Engineer: The target is a ferritin-like domain-containing protein, or possibly one domain of it, and the binder is a 72-residue minibinder.

Target sequence: MARTSSRTKKAKNAGAGANDSLLQELFLDSLKDIYYAEKAILKALPKMKRAATSQELAAAFEEHLEVTEGQVGRLEQIFESIDEKVRSKKCDAIEGLIKEAQSIIEDTDKGTSTRDVGLILAAQKVEHYEIATYGGLRQLAETLGYSEAVELLQQTLDEEKETDLKLTDIAENNINYEAAEEEE

Starting binder: DEEEYERAFLEMRTEADVDRLIDRLGEDDSPLARELLEEAKEDIREEGAEAWEELYLPVFRRRFIRAIRAAQ

Co-folded model of the target and the binder:
């Protein structure tokens, strides 16, 4: 009897952690989703750097661009480690977050610290989306037995947590105070 | 060949320029490098050559060369 179309086809079991489970499909779909998101972030970061008023904030965006380049490559390694082709899948969440970042630039004046506050708010929303995603994917990779993916996902998770802390520090030590003094 | 690609990036301004690099890359040399060229083509169409060169070329160049090296 043929399998129904509501079930995925079984894959050949060729390596460690080979699965035909619904969980494996969700994991793969989620990898494709975050891969799209990381590539979108690569395009957003140069624009955010250009928009930033504070040189410290601009430098943080430039530093994170390099970190994000590494994270994209690390996802490509993850796809290879589970014998899957590198693919992306449109990520609605990142599209919305990037639209909000674009709105900050449109709705604030160039050269103000208030713009920088908005950019940090938008950037930390992105960081927390990534923290949630990589934290969840790391746990799923462990459940599925993808030990190389666990290590790679953990490294990215740690990097995103570090970036979030840096953005908080930049905001609290200077930018928020400067923005509070700005008047129309 | 890396040097040849690097020179080509300096002159890559139109979708047609990108198509020539896609043709040069060949069928199976690097799927990631081909994907990067397709993305660059879209970026040039959407943002224009000047913005692409200013904002995206440095990242594209590094990712492309890495992809070519990995395929060898």

Where is the site?

Analyst: It is mostly helical. The target presents a basic stretch (Lys39, Lys43, Lys47, Arg50), an acidic one (Glu66, Glu69, Glu76), and nonpolar side chains including Leu42, Pro46, Leu65, Val72 and, on a loop, Val86. The binder faces it with its third and fourth helices. All the structures and outcomes here come from a structural model, so they are plausible predictions that remain unverified by measurement.

Engineer: The starting binder is our working design. What happens with alanine in place of Leu32, which rests against target Glu76 and Val86 from the third helix?

Analyst: The modelled interface deteriorates sharply, and the mutant has no reliable placement on the target. Alanine is probably too short to cover Val86.

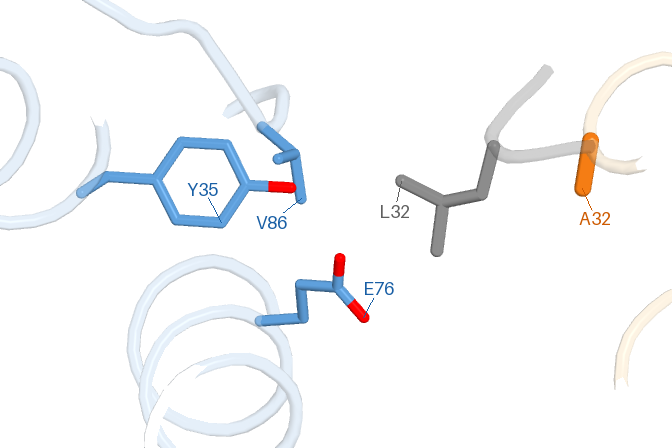
Alanine in place of Leu32 beside target Tyr35, Glu76 and Val86, with the old side chain gray, the new one orange and target residues blue. Here and below, any dashes link polar atoms that lie close in one sampled model; the text goes by what most predictions agree on, which may be fewer bonds.

Engineer: Leu55, in the fourth helix, lies against target Pro46, Lys47 and Arg50. What about glycine in place of Leu55?

Analyst: The predicted effect is strongly negative, with no dependable binding arrangement. Glycine removes the side chain covering Pro46 and may also loosen the helix.

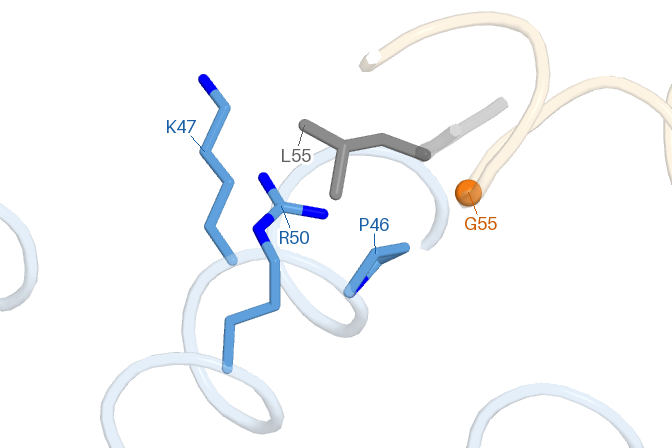
Glycine in place of Leu55, with target Pro46, Lys47 and Arg50.

Engineer: And glutamate in place of Val59, which sits a turn further along against target Leu42, Leu65 and Glu69?

Analyst: Here the modelled interface deteriorates greatly, leaving the binder's position uncertain. Putting a negative charge against leucines, next to another negative charge, is likely costly.

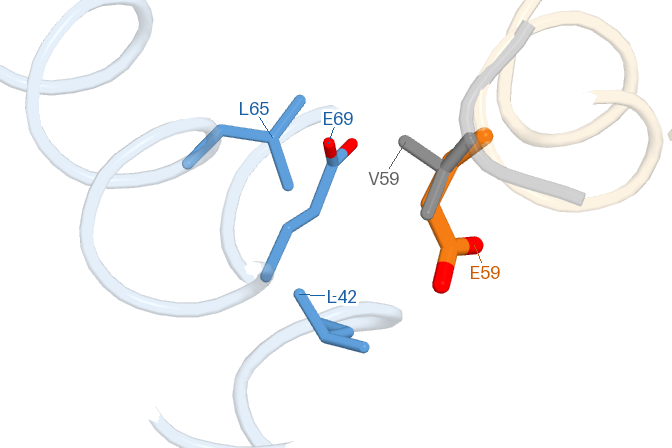
Glutamate in place of Val59, with target Leu42, Leu65 and Glu69.

Engineer: Take proline in place of Glu54, arginine in place of Leu55 and phenylalanine in place of Tyr56. Glu54 forms a salt bridge with target Arg50, Leu55 covers the Pro46 patch, and Tyr56 leans on target Lys43.

Analyst: The predicted effect is very negative, and no convincing complex emerges. Proline could disrupt the helix and arginine could repel the target's basic residues, but the individual effects cannot be separated.

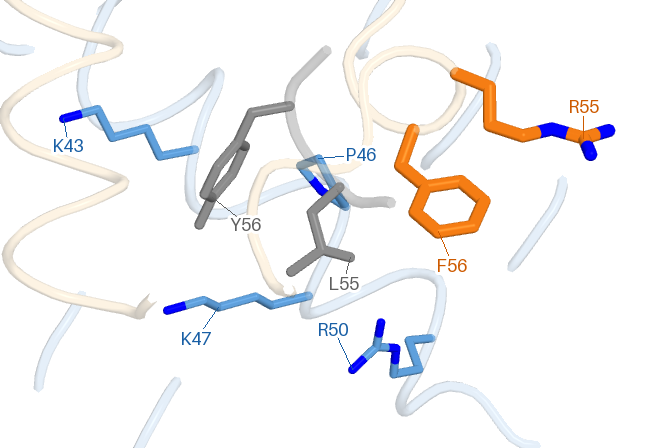
Phenylalanine in place of Tyr56 and arginine in place of Leu55, laid onto the earlier design's pose beside target Lys43, Pro46, Lys47 and Arg50.

Engineer: What about asparagine in place of Leu32, glutamine in place of Leu55 and phenylalanine in place of Arg63? The leucines meet target Val86 and Pro46, while Arg63 touches target Leu42 and pairs with Glu76.

Analyst: The modelled interface deteriorates severely, with no trustworthy pose. The nonpolar contacts turn polar just as a bridging charge disappears, and any of these changes could be responsible.

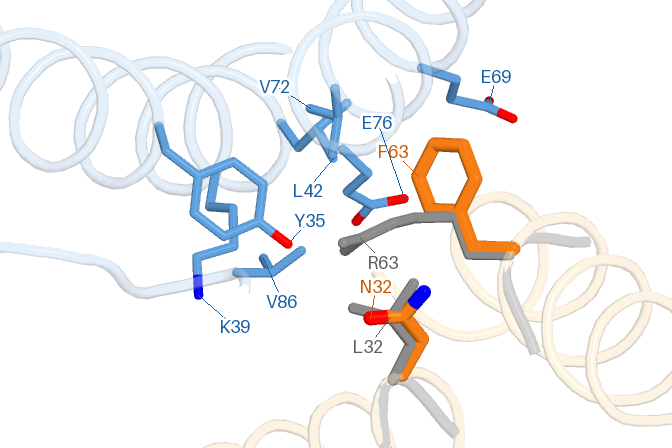
Phenylalanine in place of Arg63 and asparagine in place of Leu32, laid onto the earlier design's pose near target Tyr35, Leu42, Glu76 and Val86.

Engineer: How does arginine in place of Val59 fare, where the valine meets target Leu42, Leu65 and Glu69?

Analyst: The predicted effect is negative, though less so than with glutamate, and the placement is again unreliable. Arginine could complement Glu69, but the neighbouring leucines seem to prefer a compact, uncharged partner.

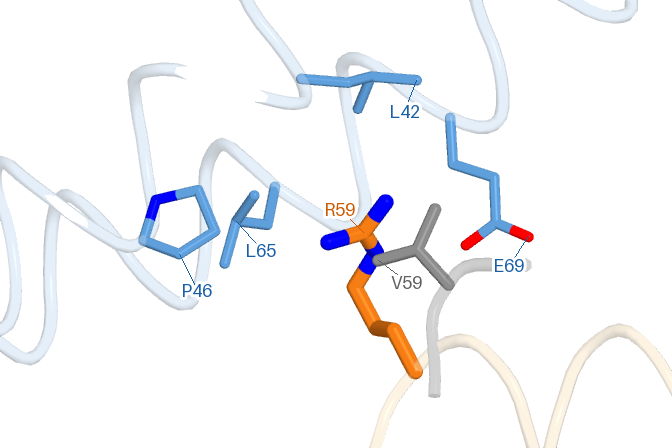
Arginine in place of Val59, with target Leu42, Pro46, Leu65 and Glu69.

Engineer: Suppose we combine phenylalanine in place of Asp43, glycine in place of Leu55 and glutamate in place of Val59. Asp43 pairs with target Lys43, and the others cover target Pro46 and the leucines.

Analyst: The modelled interface deteriorates heavily, and the binder finds no settled position. The glycine and glutamate are each damaging alone, so this says little about the phenylalanine.

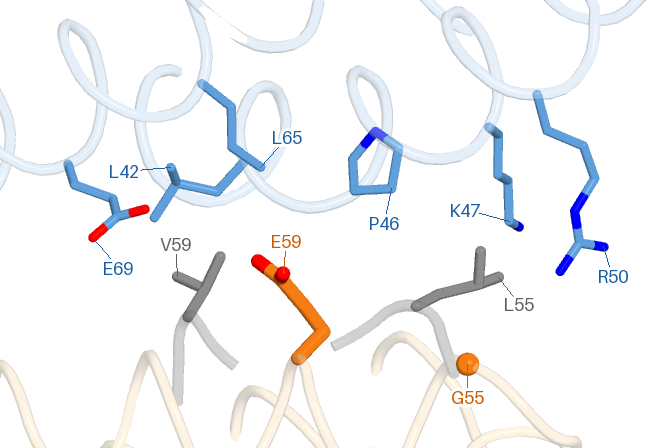
Glutamate in place of Val59 and glycine in place of Leu55, laid onto the earlier design's pose near target Leu42, Pro46, Leu65 and Glu69.

Engineer: Consider phenylalanine in place of Leu32, aspartate in place of Glu35 and glutamate in place of Asp43. Leu32 contacts target Glu76 and Val86, Glu35 grazes target Lys39, and Asp43 bridges to target Lys43.

Analyst: The predicted effect is strongly negative, without a credible docked arrangement. Every charge is preserved, so size or reach may be the trouble, though no single mutation can be blamed.

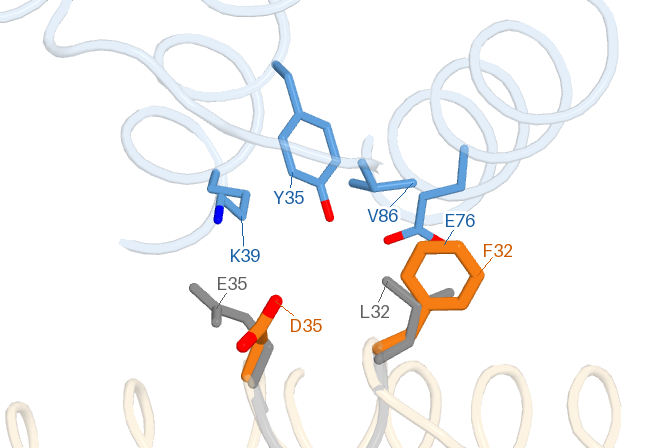
Phenylalanine in place of Leu32 and aspartate in place of Glu35, with target Tyr35, Lys39, Glu76 and Val86.

Engineer: What about lysine in place of Arg62, a fourth-helix residue that forms a salt bridge with target Glu69?

Analyst: The modelled interface improves, and this becomes the working design. Lys62 pairs with target Glu66 while lying against Glu69. Binder Arg66 now bridges to Glu69, and binder Arg63 gains contact with target Lys39 and Glu69, although binder Glu54 loses its bridge to Arg50. The slimmer lysine may let the binder's positive charges spread better over the acidic stretch.

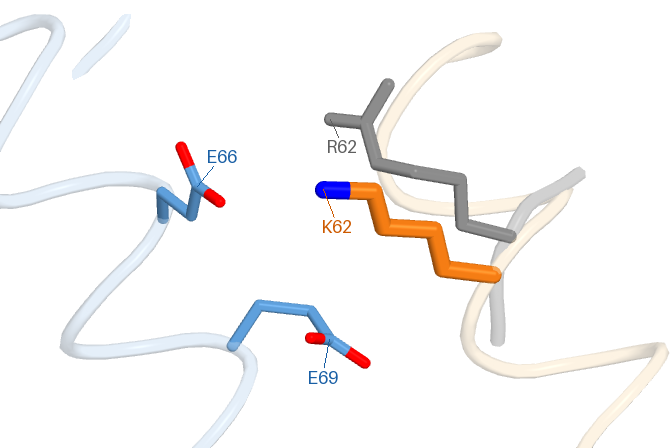
Lysine in place of Arg62, with target Glu66 and Glu69.

Engineer: In that design Leu55 touches target Pro46 and Arg50. What does alanine in place of Leu55 do?

Analyst: Its predicted effect is negative. Ala55 still meets Pro46 but no longer reaches Arg50. Binder Tyr56 gains a hydrogen bond to the backbone of target Lys43, while binder Arg63 leaves Lys39. A methyl group probably covers too little of this patch.

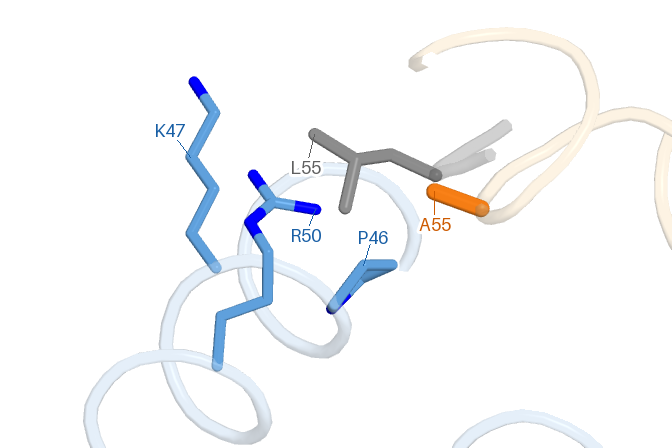
Alanine in place of Leu55, with target Pro46, Lys47 and Arg50.

Engineer: And isoleucine in place of Leu32, which still lies against target Glu76 and Val86?

Analyst: The modelled interface improves, so Ile32 joins Lys62 in the working design. It keeps the same partners. Binder Glu54 regains its bridge to Arg50, and binder Arg63 gives up target Leu42 while hydrogen-bonding to target Tyr35. Isoleucine retains leucine's bulk with different branching, which may seat the helix better, though its own contacts do not explain the gain.

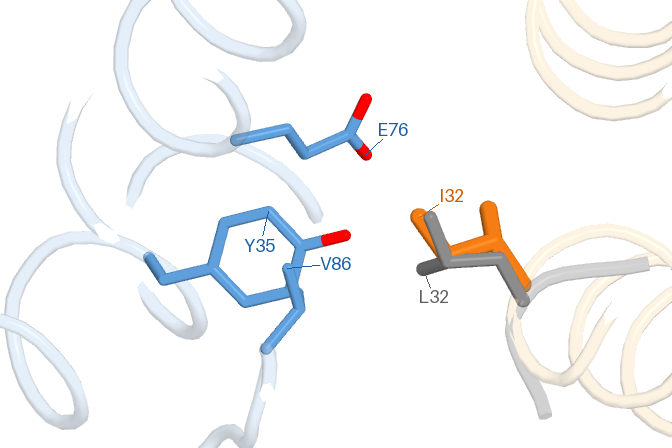
Isoleucine in place of Leu32, with target Tyr35, Glu76 and Val86.

Engineer: What happens with threonine in place of Asp43, the third-helix residue paired with target Lys43?

Analyst: The predicted effect is negative by a wide margin. Thr43 only brushes the lysine. Binder Glu46 picks up a bridge to it, but binder Leu55 loses target Lys47, and binder Arg63 loses target Tyr35 and Val72. Removing the charge seems to shift contacts across the interface.

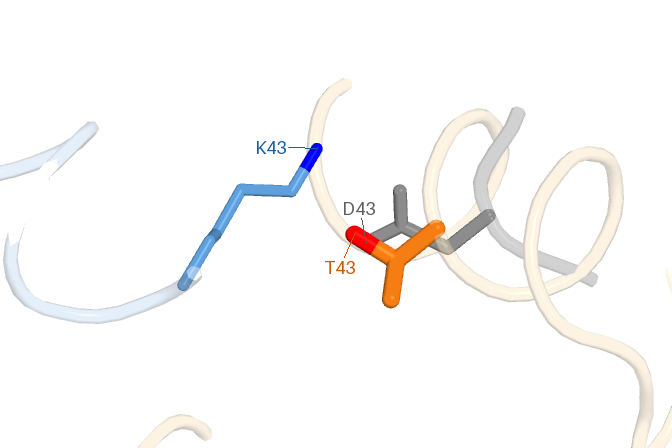
Threonine in place of Asp43, with target Lys43.

Engineer: Now take tyrosine in place of Asp29, threonine in place of Asp43 and glutamine in place of Phe60. Asp43 has that bridge to target Lys43, while neither Asp29, in a loop, nor Phe60, in the fourth helix, steadily touches the target.

Analyst: Together their predicted effect is positive, and all three enter the working design. Thr43 hydrogen-bonds to target Lys43, and binder Glu47 adds a bridge to that lysine. Tyr29 makes no steady contact, and Gln60 just grazes target Leu42. Binder Arg63 loses its bond to Tyr35 and sits near the like charge of Lys39. Since threonine alone is harmful, one or both accompanying mutations presumably change its setting, but their contacts do not show how.

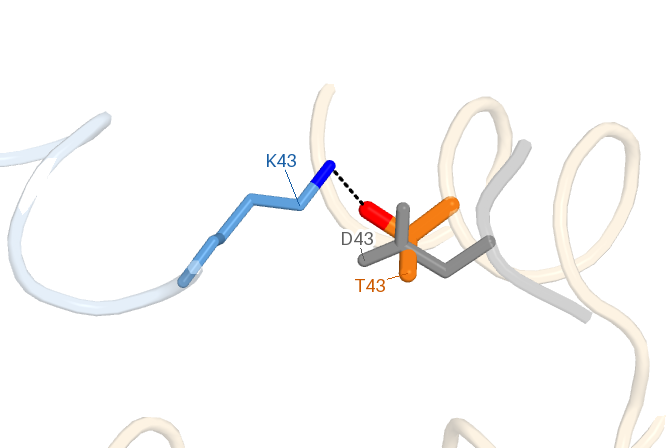
Threonine in place of Asp43 in the combined mutant, with target Lys43.

Engineer: Glu47 now bridges to target Lys43 and Lys47. What about leucine in place of Glu47?

Analyst: The modelled interface deteriorates sharply. Leu47 makes only glancing contact with Lys47, binder Glu39 lets go of target Lys39, and Thr43 loses its hydrogen bond. With Asp43 gone, Glu47 is probably the main counter-charge for these neighbouring lysines.

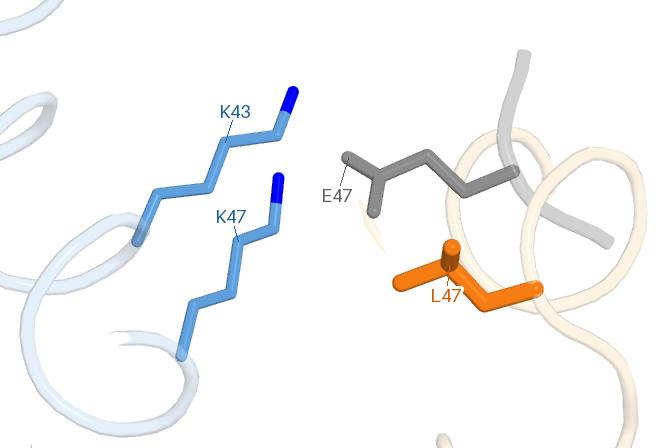
Leucine in place of Glu47, with target Lys43 and Lys47.

Engineer: How about methionine in place of Leu55, with the leucine resting on target Pro46 and Arg50?

Analyst: The predicted effect is negative. Met55 keeps both partners and binder Tyr56 gains Pro46, but binder Glu39 and Thr43 lose their links to target Lys39 and Lys43. The longer, more flexible side chain may seat the binder differently, so nonpolar character alone appears insufficient.

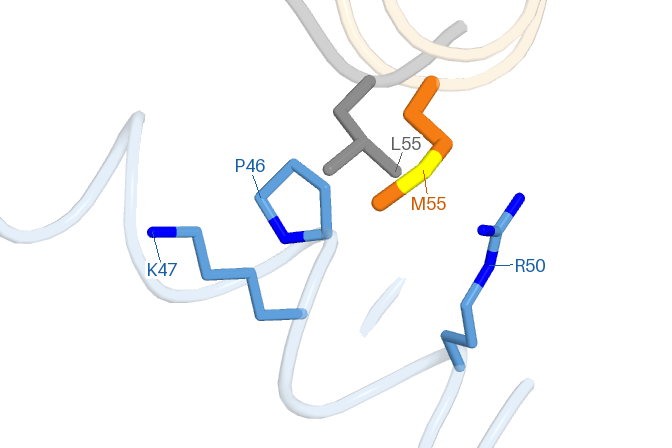
Methionine in place of Leu55, with target Pro46, Lys47 and Arg50.

Engineer: Arg66, in the fourth helix, bridges to target Glu69 and Glu76. What does lysine in place of Arg66 do?

Analyst: The modelled interface deteriorates greatly. Lys66 forms neither bridge and merely skims target Gly73. Binder Lys62 also loses its contact with Glu69, and Thr43 its hydrogen bond. Arginine's longer reach and broad guanidinium group can probably span the glutamates where lysine's single amine cannot.

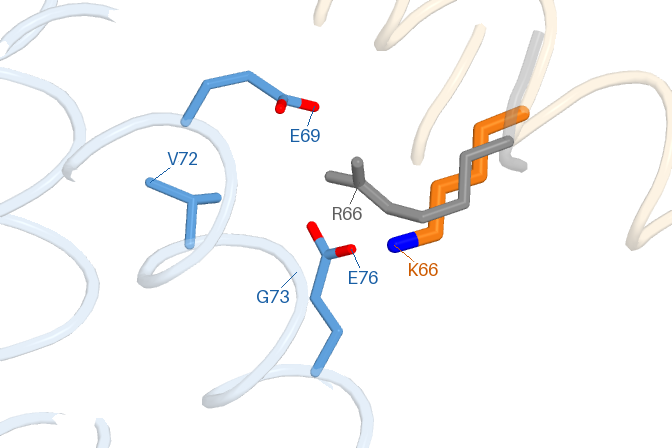
Lysine in place of Arg66, with target Glu69, Val72, Gly73 and Glu76.

Engineer: And leucine in place of Arg66, with the arginine spanning those same glutamates?

Analyst: The predicted effect is strongly negative, and the binder has no reliable position. Leucine offers neither charge nor hydrogen bonds, so target Val72 nearby is unlikely to make up for the bridges.

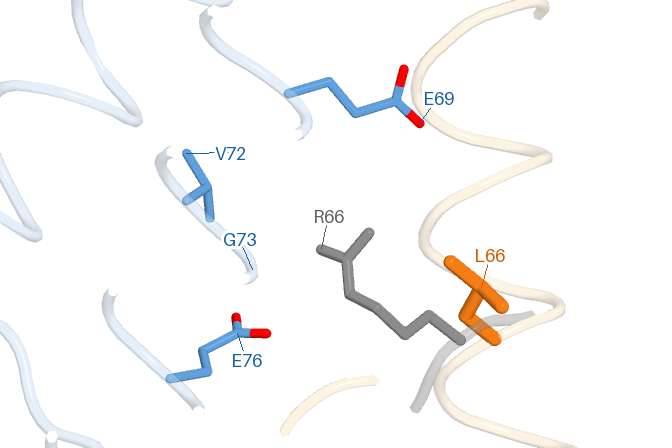
Leucine in place of Arg66, with target Glu69, Val72, Gly73 and Glu76.

Engineer: Which design is best overall?

Analyst: The working design carrying Tyr29, Ile32, Thr43, Gln60 and Lys62. Its modelled interface improves greatly on the start and is predicted with confidence.

Final binder: DEEEYERAFLEMRTEADVDRLIDRLGEDYSPIARELLEEAKETIREEGAEAWEELYLPVQRKRFIRAIRAAQ

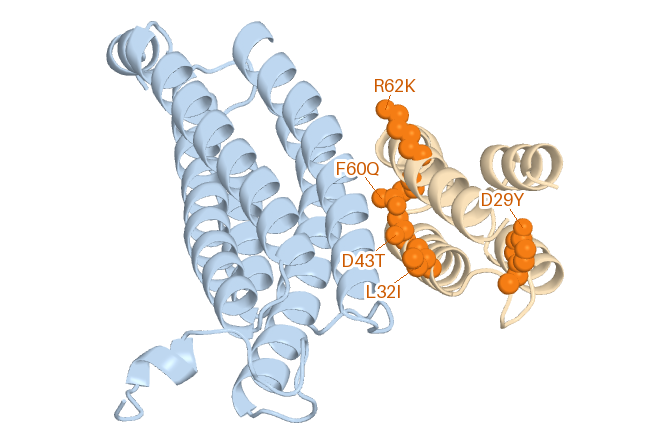
The whole final complex, with the target pale blue, the binder pale orange and the side chains that differ from the start as orange spheres.

Engineer: What does this target want from a binder?

Analyst: The predictions favor well-fitted nonpolar side chains: binder Ile32 against target Val86 and Glu76, Leu55 against Pro46 and Arg50, and Val59 against Leu42 and Leu65. They argue against shrinking positions 32 or 55, using methionine at 55, or putting a charge at 59.

Around these, they favor complementary charge. Binder Glu35 and Glu39 meet target Lys39, and binder Glu47, which should stay acidic, serves target Lys43 and Lys47. On the acidic stretch they prefer lysine at binder position 62, pairing with Glu66, but arginine at 66, spanning Glu69 and Glu76, so the two basic residues should not be treated as interchangeable. Threonine at 43 is favored only alongside the mutations at 29 and 60; without them, the predictions favor keeping the aspartate.